# Tuning a minibinder against an Acidimicrobiia acetyltransferase

The binder covers a broad surface of a GNAT family N-acetyltransferase from Acidimicrobiia: the edge and face of a β-sheet, with the surrounding loops and helices. It is a 71-residue minibinder that lays one strand along that edge. All structures and outcomes here are computed, not measured, and real binding may differ.

Target sequence: MHDVADDDGPTPEVYEAARTAGRLWVATHEEKPVGYVLALLLEDQPHLEQLSVDPGHGRRGLGAALVDVVVGWASTVGGSDLTLSTFRDVAWNREYYERLGFEVVDDVSRSPVLLAVRAHEVAAGLDVDSRVIMRRSL

Starting binder: MYKIRQFRFKPKDEKFIKAQREAEKLYASGDFEALKKLVREFKKEGLFDVTEEEIKNIKEYFIFVNGDYDR

This is the structural model for those sequences.
């Protein structure tokens, strides 16, 4: 595979698998894409992998709407929680997800999903001390 | 009014996702002047729907999650 990506994001195979499984959604405004969300299953539990909003459409509830779509999907797969991983040092990011019902989770030892998220971060070469895992109830 | 749909094989969806990923890499690296330049280029191409005020304050308008970048 020649396109081990130039960026640090998921590979084309991860996007294609998510697309085929119905875990990749696009938000449009007047038919123009302005946001998207990508979800994964980690140890059969739902995980919000990517959420991105066109900065011209930020602060208008679109991020919350995209999270709601993932929550709806996650409820159908039988999980109890939805997880995400984000930078500790992106100043507003943690507060944003806290307003959407996510809480920081520091103790990963009790959850296969949190262990899988941590293992994914480690395998990708990320400094886990620079990141937080967050979780919300479904 | 926003509509949310599943991703399809549409060039617009792919171009938007690629543009978001490129901008997010610059945001994560802290190179905010390069980020503003890139966002202006993407606005000109019709990929972002931003005002100049939002570009000037781009740090406050970017909402994203990335589970696996920042190496």
């Amino acid at each position: 595979m020649h396109d081990v990506a130039d960026d640090d994001g998921p590979t084309p195979e991860v996007y294609e698998a998510a697309r085929t499984a119905g875990r990749l959604w696009v938000a449009t405004h007047e038919e123009k894409p302005v946001g998207y969300v990508l979800a994964l299953l980690l140890e059969d539990q739902p995980h919000l992998e990517q959420l991105s909003v066109d900065p011209g459409h930020g602060r208008r509830g679109l991020g919350a709407a995209l999270v709601d779509v993932v929550v709806g999907w996650a409820s159908t797969v039988g999980g109890s929680d939805l997880t995400l991983s984000t930078f500790r040092d992106v100043a507003w990011n943690r507060e944003y997800y806290e307003r959407l019902g996510f809480e920081v989770v520091d103790d990963v030892s009790r959850s296969p999903v949190l262990l899988a998220v941590r293992a994914h971060e480690v395998a990708a070469g990320l400094d886990v001390d620079s990141r937080v895992i967050m979780r919300r109830s479904l | 009014m926003y509509k949310i749909r599943q991703f399809r094989f549409k060039p617009k969806d792919e171009k938007f996702i690629k543009a978001q990923r490129e901008a997010e890499k610059l945001y994560a690296s802290g190179d905010f002047e390069a980020l503003k330049k890139l966002v202006r280029e993407f606005k000109k191409e019709g990929l972002f729907d931003v005002t100049e005020e939002e570009i000037k304050n781009i740090k406050e308008y970017f909402i994203f999650v990335n589970g696996d970048y920042d190496r």

Each round modifies the working design, the best binder so far.

## The sheet face and neighbouring loops

Round 1. Flagging Q20M/Y61I: probably tighter than the starting binder. Binder Met20 gives up glutamine's hydrogen bond to the target's Val53 backbone and lies against Tyr36, Ser52 and Val53, a patch that may suit a flexible nonpolar chain. Binder Ile61 keeps tyrosine's contact with target Pro55 but not with Arg59. Both changes carry forward.

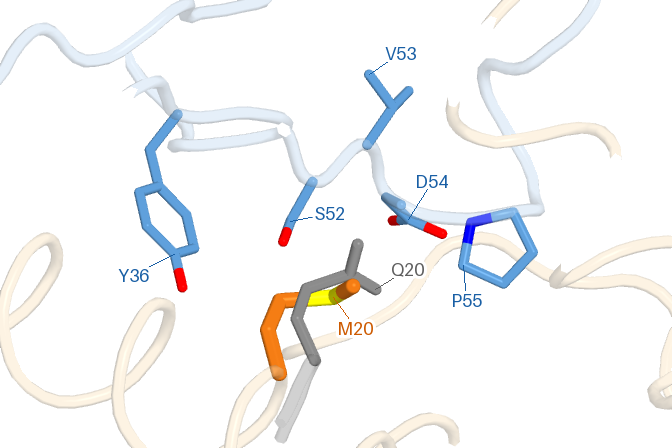
Q20M beside target Tyr36, Ser52 and Val53, with the old side chain gray, the new one orange and target residues blue. Here and below, any dashes link polar atoms that lie close in one sampled model; some don't hold up in repeat predictions, and the text doesn't count them.

Round 2. A quick pass on F48Y/N66W predicts weaker binding. Binder Tyr48 stays against target Asp54 and adds Pro55. Binder Asn66 only grazes the surface, whereas tryptophan reaches target residues including Pro10, Glu49 and Leu126. The extra contacts do not explain the decline, and neither change is kept.

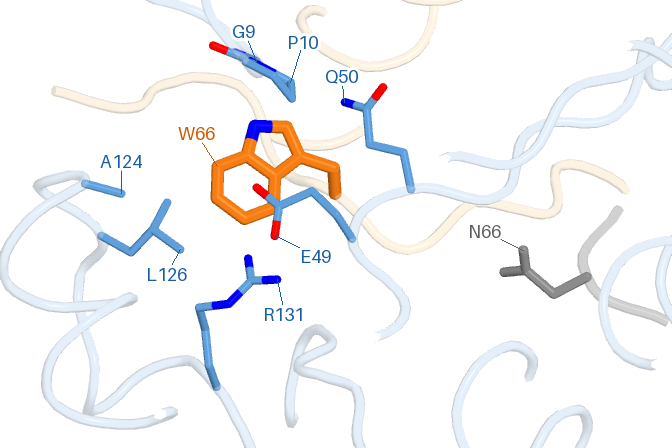
N66W near target Pro10, Glu49 and Leu126, with the old binder overlaid on the new pose.

Round 3. Following F16H/R71L, the binder is expected to bind far less tightly. No reliable placement emerges. In the working design, binder Phe16 covers target Pro33, Val34, Gly35, Tyr36 and Asp54, while binder Arg71 has no consistent partner. The smaller, more polar histidine is therefore the likelier cause. The pair is dropped.

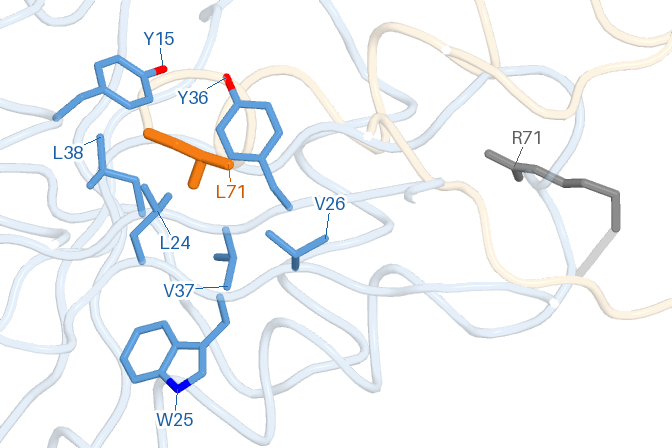
R71L with target Tyr15, Leu24 and Tyr36, the variant superimposed on the earlier pose.

Round 4. The binder is changed by F16T/E54I, and the prediction is severe impairment. Again the complex cannot be placed with confidence. Binder Glu54 only skims target Pro55 and Gly56, so suspicion falls on threonine, probably too short to replace the ring at binder position 16. The working design stands.

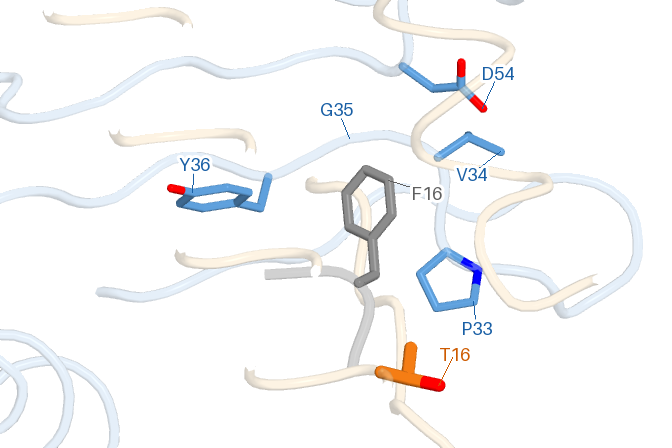
F16T by target Pro33 to Tyr36 and Asp54, the variant superimposed on the earlier pose.

## The binder's helices and tail

Round 5. Flagging F64E/D68V: predicted to be tighter than the working design. Binder position 64 trades contact with target Trp92 for a salt bridge to Arg59. Binder position 68 moves the opposite way, leaving target Arg59 and Gly61 to settle against Trp92 and Tyr96. Matching an acid to a base and valine to aromatic rings plausibly helps. Both changes are adopted.

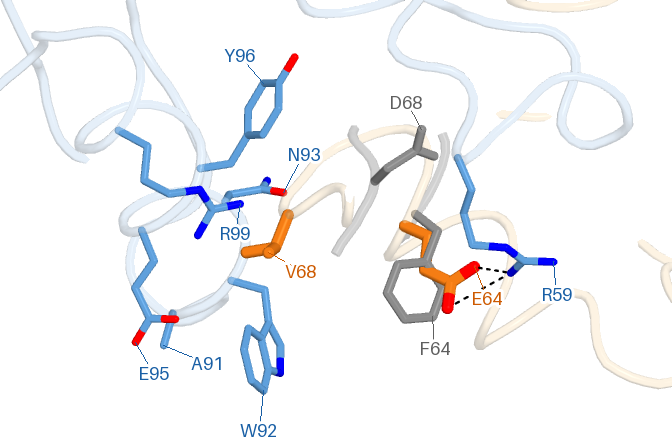
F64E/D68V among target Arg59, Trp92 and Tyr96, with the old binder overlaid on the new pose.

Round 6. A quick pass on K25R/I61F suggests a loss in modelled binding. Binder Lys25 pairs with target Asp8 and hydrogen-bonds to the Asp6 backbone; arginine loses that hydrogen bond but bridges Asp7 and Asp8. Binder Phe61 meets target Pro55, as isoleucine does. The contacts offer no clear cause, and the pair is set aside.

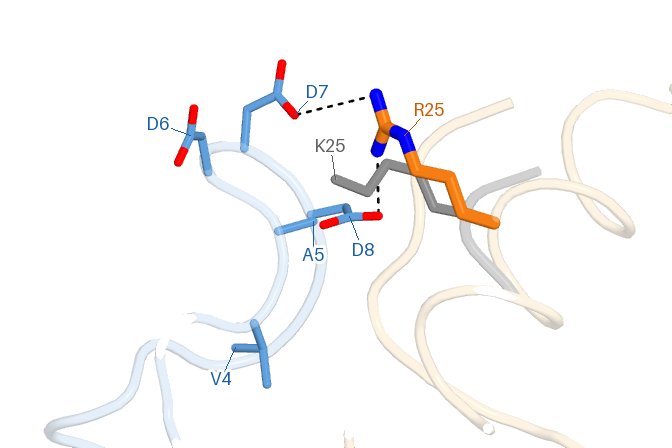
K25R alongside target Asp6, Asp7 and Asp8.

Round 7. Following F16L/E64I, predicted binding is much weaker. Binder Leu16 retains target Pro33, Val34 and Gly35 but misses Tyr36 and Asp54, suggesting that this patch needs reach as well as hydrophobicity. Binder Ile64 makes a backbone hydrogen bond to target Asn93 but forfeits the Arg59 salt bridge. Either loss could matter, and neither change stays.

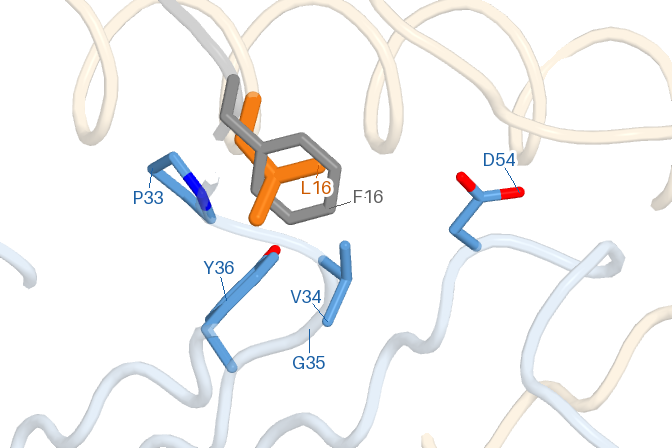
F16L with target Pro33 to Tyr36 and Asp54.

## Around the paired strand

Round 8. The changes are Y2F/F48A, and the computed result is a large impairment. Binder Phe2 keeps tyrosine's target neighbours, His29, Val34, His57, Arg60 and Leu62, but lacks the hydroxyl to bond with His57. Binder Ala48 hardly reaches target Asp54, and the pose shifts. The two effects cannot be separated, and both changes are discarded.

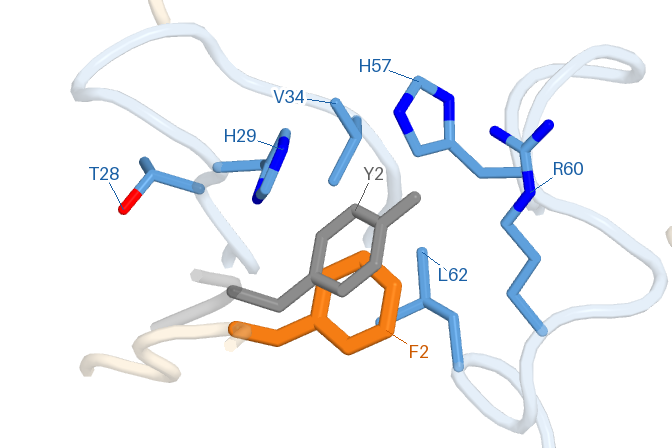
Y2F among target His29, Val34, His57 and Leu62.

Round 9. Flagging K12L/D13M: expected to be looser than the working design. Binder Leu12 still touches target Pro33, and binder Met13 adds Pro33 to the existing Val26 contact. The pose shifts, however, separating binder Arg5 and Phe9 from their packing partners, target Val26 and Arg19. Local gains may come at the neighbours' expense. The pair is dropped.

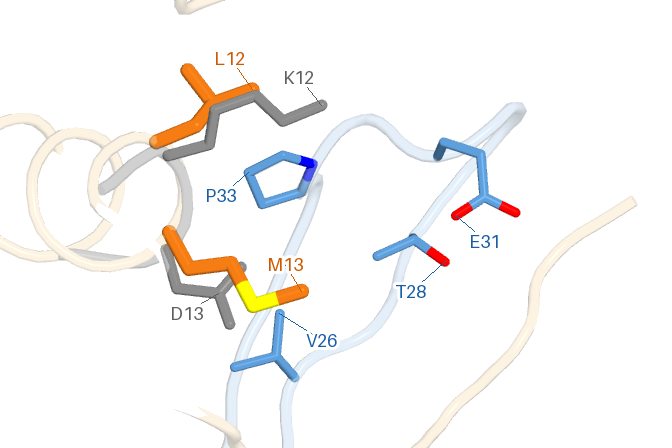
K12L/D13M near target Val26 and Pro33.

Round 10. A quick pass on F7A/I63K predicts stronger binding. Binder Ala7 loses the ring's contact with target Val26 but preserves the backbone pairing with Leu24. Binder Lys63 rests on target Trp92, as isoleucine does. In a shifted pose, binder Gln6 meets target Trp25 and binder Asp70 pairs with target Arg131, so the benefit may be indirect. Both changes carry forward.

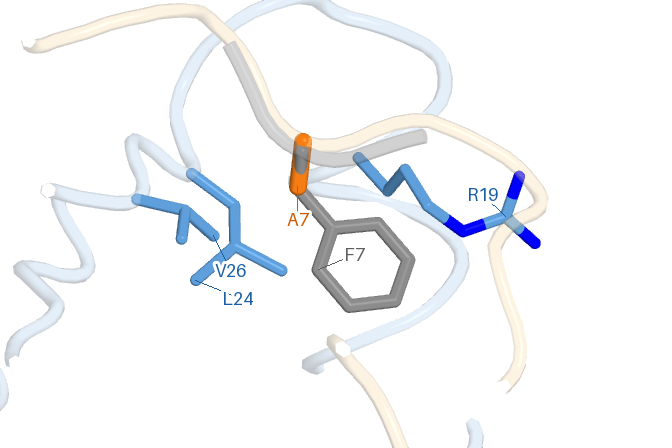
F7A beside target Arg19, Leu24 and Val26.

## The binder's loops and tail

Round 11. Following F48L/D70F, the binder is expected to hold the target more tightly. Binder Leu48 maintains the contact with target Asp54. Binder Phe70 replaces the salt bridge to target Arg131 with a backbone hydrogen bond, leaving the ring's role unclear. New contacts from binder Met20 to target Asp54, and from binder Arg21 to the target's Asp8 backbone, may contribute. Both changes are kept.

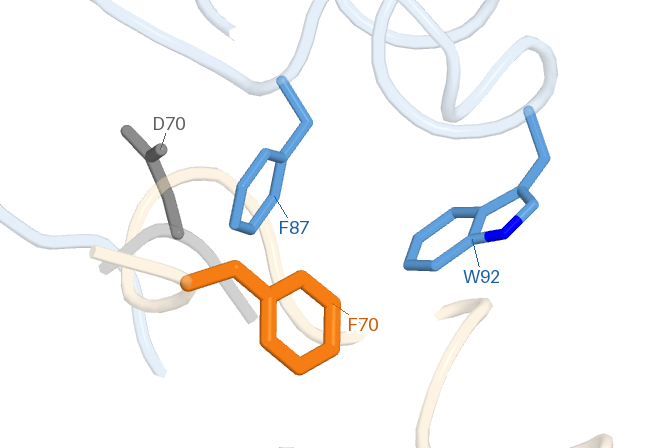
D70F with target Phe87 and Trp92, the old binder overlaid on the new pose.

Round 12. The binder is changed by A7I/R8E, and predicted binding falls sharply. Binder Ile7 adds target Arg19 and Val26 to alanine's Leu24 contact, while binder position 8 only brushes Arg19 with either charge. The pose shifts and binder Arg5, Gln6 and Lys12 lose packing contacts, suggesting a disturbed fit around the strand. The working design stands.

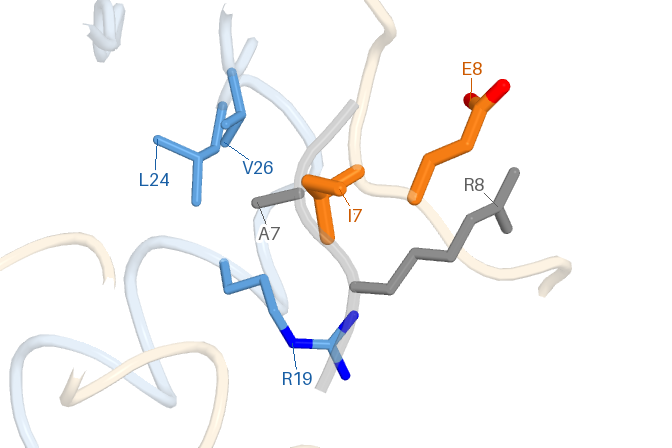
A7I/R8E near target Arg19, Leu24 and Val26.

Round 13. Flagging A7I/F70D: predicted to be far looser. Binder Ile7 again adds target Arg19 and Val26, but the pose is now different, and binder position 70 leaves target Arg131 to pair with the Leu51 backbone. Isoleucine is common to this round and the previous one, though never isolated. Since the larger phenylalanine fits earlier designs, branching is a likelier problem than size. Neither change stays.

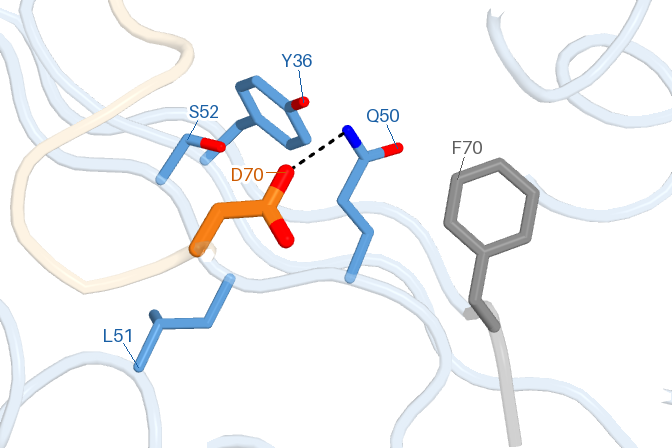
F70D by target Gln50, Leu51 and Ser52, with the old binder overlaid on the new pose.

Round 14. On a quick pass, E64Y/V68K seems binding-neutral in the prediction. Binder Tyr64 loses the salt bridge to target Arg59, while binder Lys68 leaves target Tyr97 and forms one with Glu49. The gain may offset the loss. The working design is unchanged.

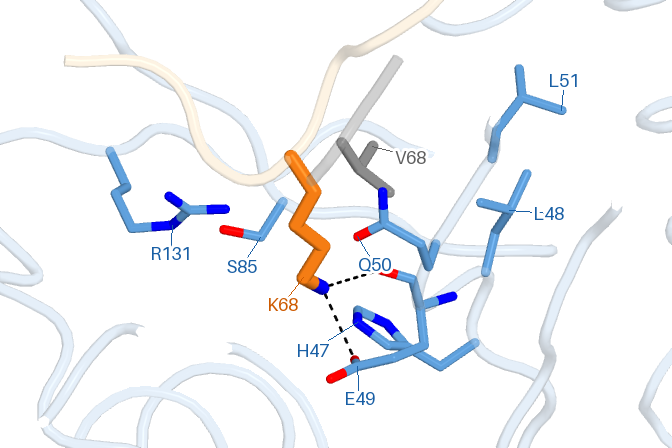
V68K near target Glu49 and Arg131.

Round 15. Following F9L/L48K, modelled binding is much weaker. Binder Leu9 preserves the contact with target Arg19. Binder Lys48 finds no stable partner, despite a charge that could complement target Asp54, and binder Asp49 loses its backbone hydrogen bond to that residue. A nonpolar side chain at 48 may help seat this loop. The pair is discarded.

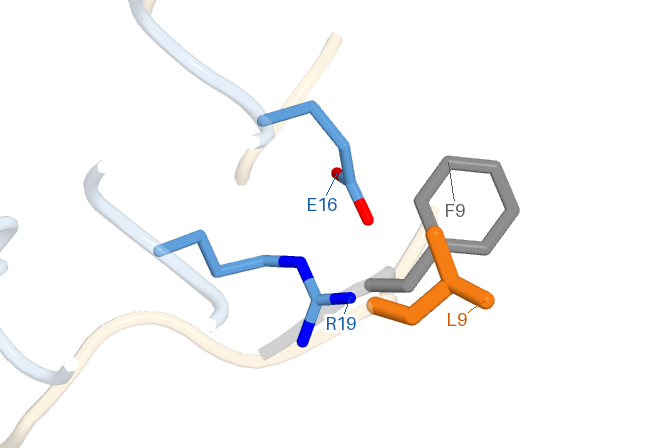
F9L beside target Glu16 and Arg19.

Round 16. The changes are F16M/D49R, and severe impairment is predicted. The variant has no dependable placement. It removes both the binder's Phe16 ring and its Asp49 carboxylate, which pairs with target Lys32 and hydrogen-bonds to His57. Arginine might suit nearby target Asp54, but could repel Lys32. Neither change is kept.

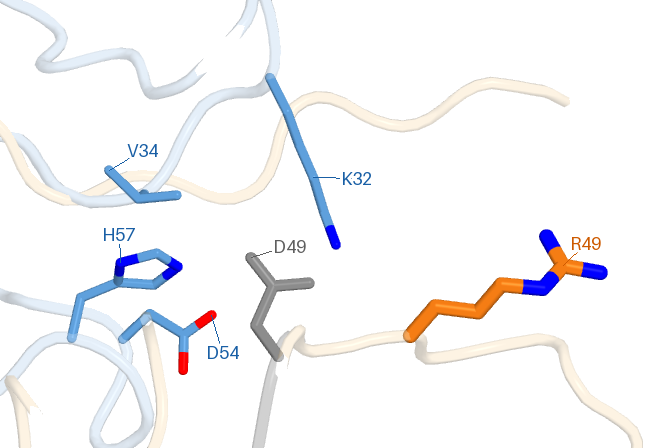
D49R among target Lys32, Asp54 and His57, the variant superimposed on the earlier pose.

## The binder's N-terminal segment

Round 17. Flagging K3R/F62M: probably indistinguishable from the working design in predicted binding. Binder position 3 pairs with target Thr28 through its backbone, which arginine does as readily as lysine. Binder Met62 preserves a nonpolar contact with target Pro55. The working design stays as it is.

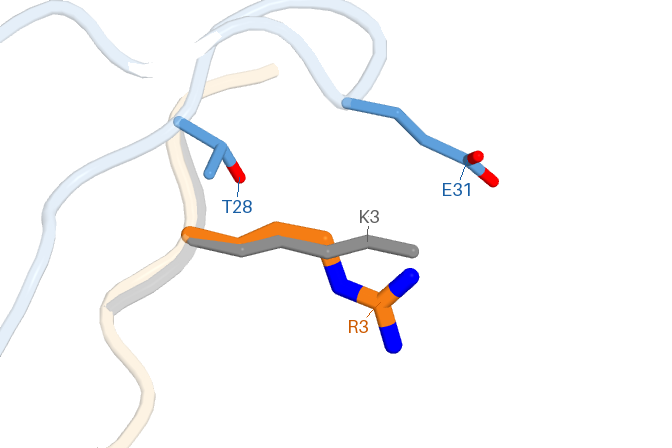
K3R beside target Thr28 and Glu31.

Round 18. A quick pass on Y2M/E24D predicts a large loss of binding. Of tyrosine's target partners, binder Met2 retains only Leu62. The shorter binder Asp24 loses the hydrogen bond to target Ser52 and pairs with Arg23 in a shifted pose. Either change could loosen an anchor, and both are dropped.

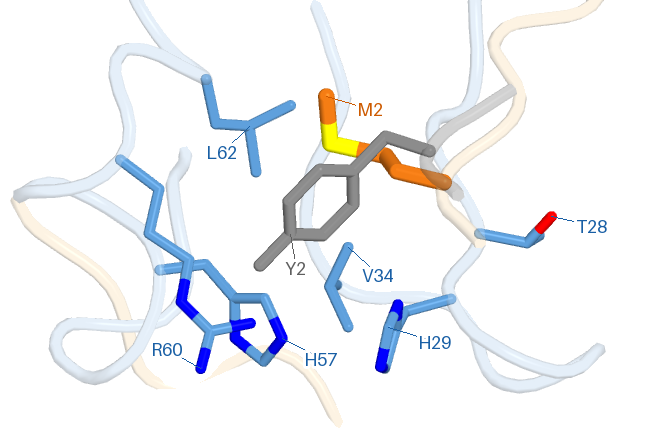
Y2M with target His29, His57 and Leu62.

Round 19. Following R5M/L48Q, the binder is expected to bind far less tightly. No trustworthy placement is available to explain why. In the working design, binder Arg5 meets target Val26 through both packing and backbone pairing, and binder Leu48 lies against target Asp54. Polar glutamine may unsettle the loop, but the strand change could also be responsible. Neither carries forward.

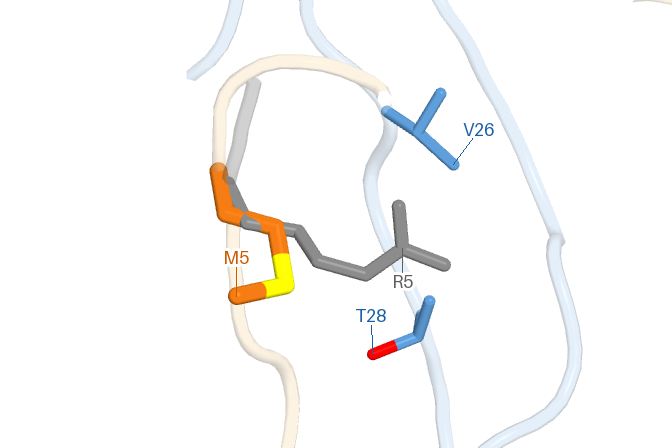
R5M by target Val26 and Thr28, the variant superimposed on the earlier pose.

## The whole interface

The best design comes from round 11 and carries F7A/Q20M/F48L/Y61I/I63K/F64E/D68V/D70F. It is predicted to bind far better than the start, with a confidently modelled interface.

Final binder: MYKIRQARFKPKDEKFIKAMREAEKLYASGDFEALKKLVREFKKEGLLDVTEEEIKNIKEIFKEVNGVYFR

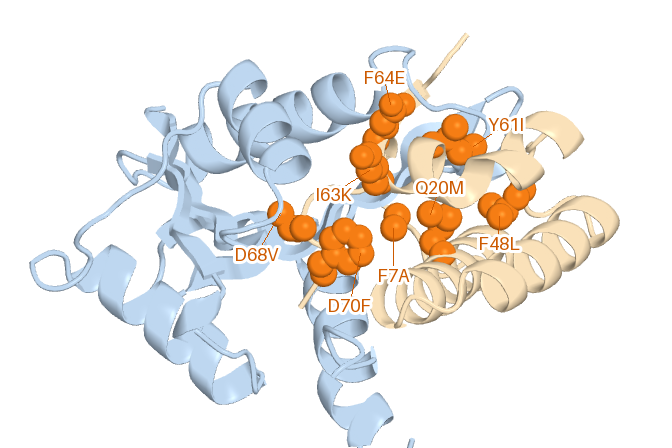
The final complex, with the target pale blue, the binder pale orange and side chains that differ from the start as orange spheres.

Because all changes come in pairs, preferences at single positions are inferences. The predictions favor a binder strand whose backbone pairs with target Leu24, Val26 and Thr28, with alanine at binder position 7. They also favor two aromatic anchors on the binder: Tyr2, hydrogen-bonded to target His57, and Phe16, spanning target Pro33 to Tyr36 and Asp54.

Around target Asp54 and Pro55, the favored binder side chains are nonpolar: Met20, Leu48 and Ile61. Binder acids supply the polar links, with Glu24 reaching target Ser52, Asp49 reaching Lys32 and Glu64 reaching Arg59, although that last bridge appears replaceable. The favored tail carries Val68 and Phe70, both making backbone hydrogen bonds, while binder positions 3 and 62 tolerate conservative swaps.

The predictions argue against replacing binder Tyr2 or Phe16, placing isoleucine at 7, or making 48 tiny, polar or charged. They also caution against adding bulk simply to gain contacts, since a side chain can touch more of the target while the design as a whole fares worse.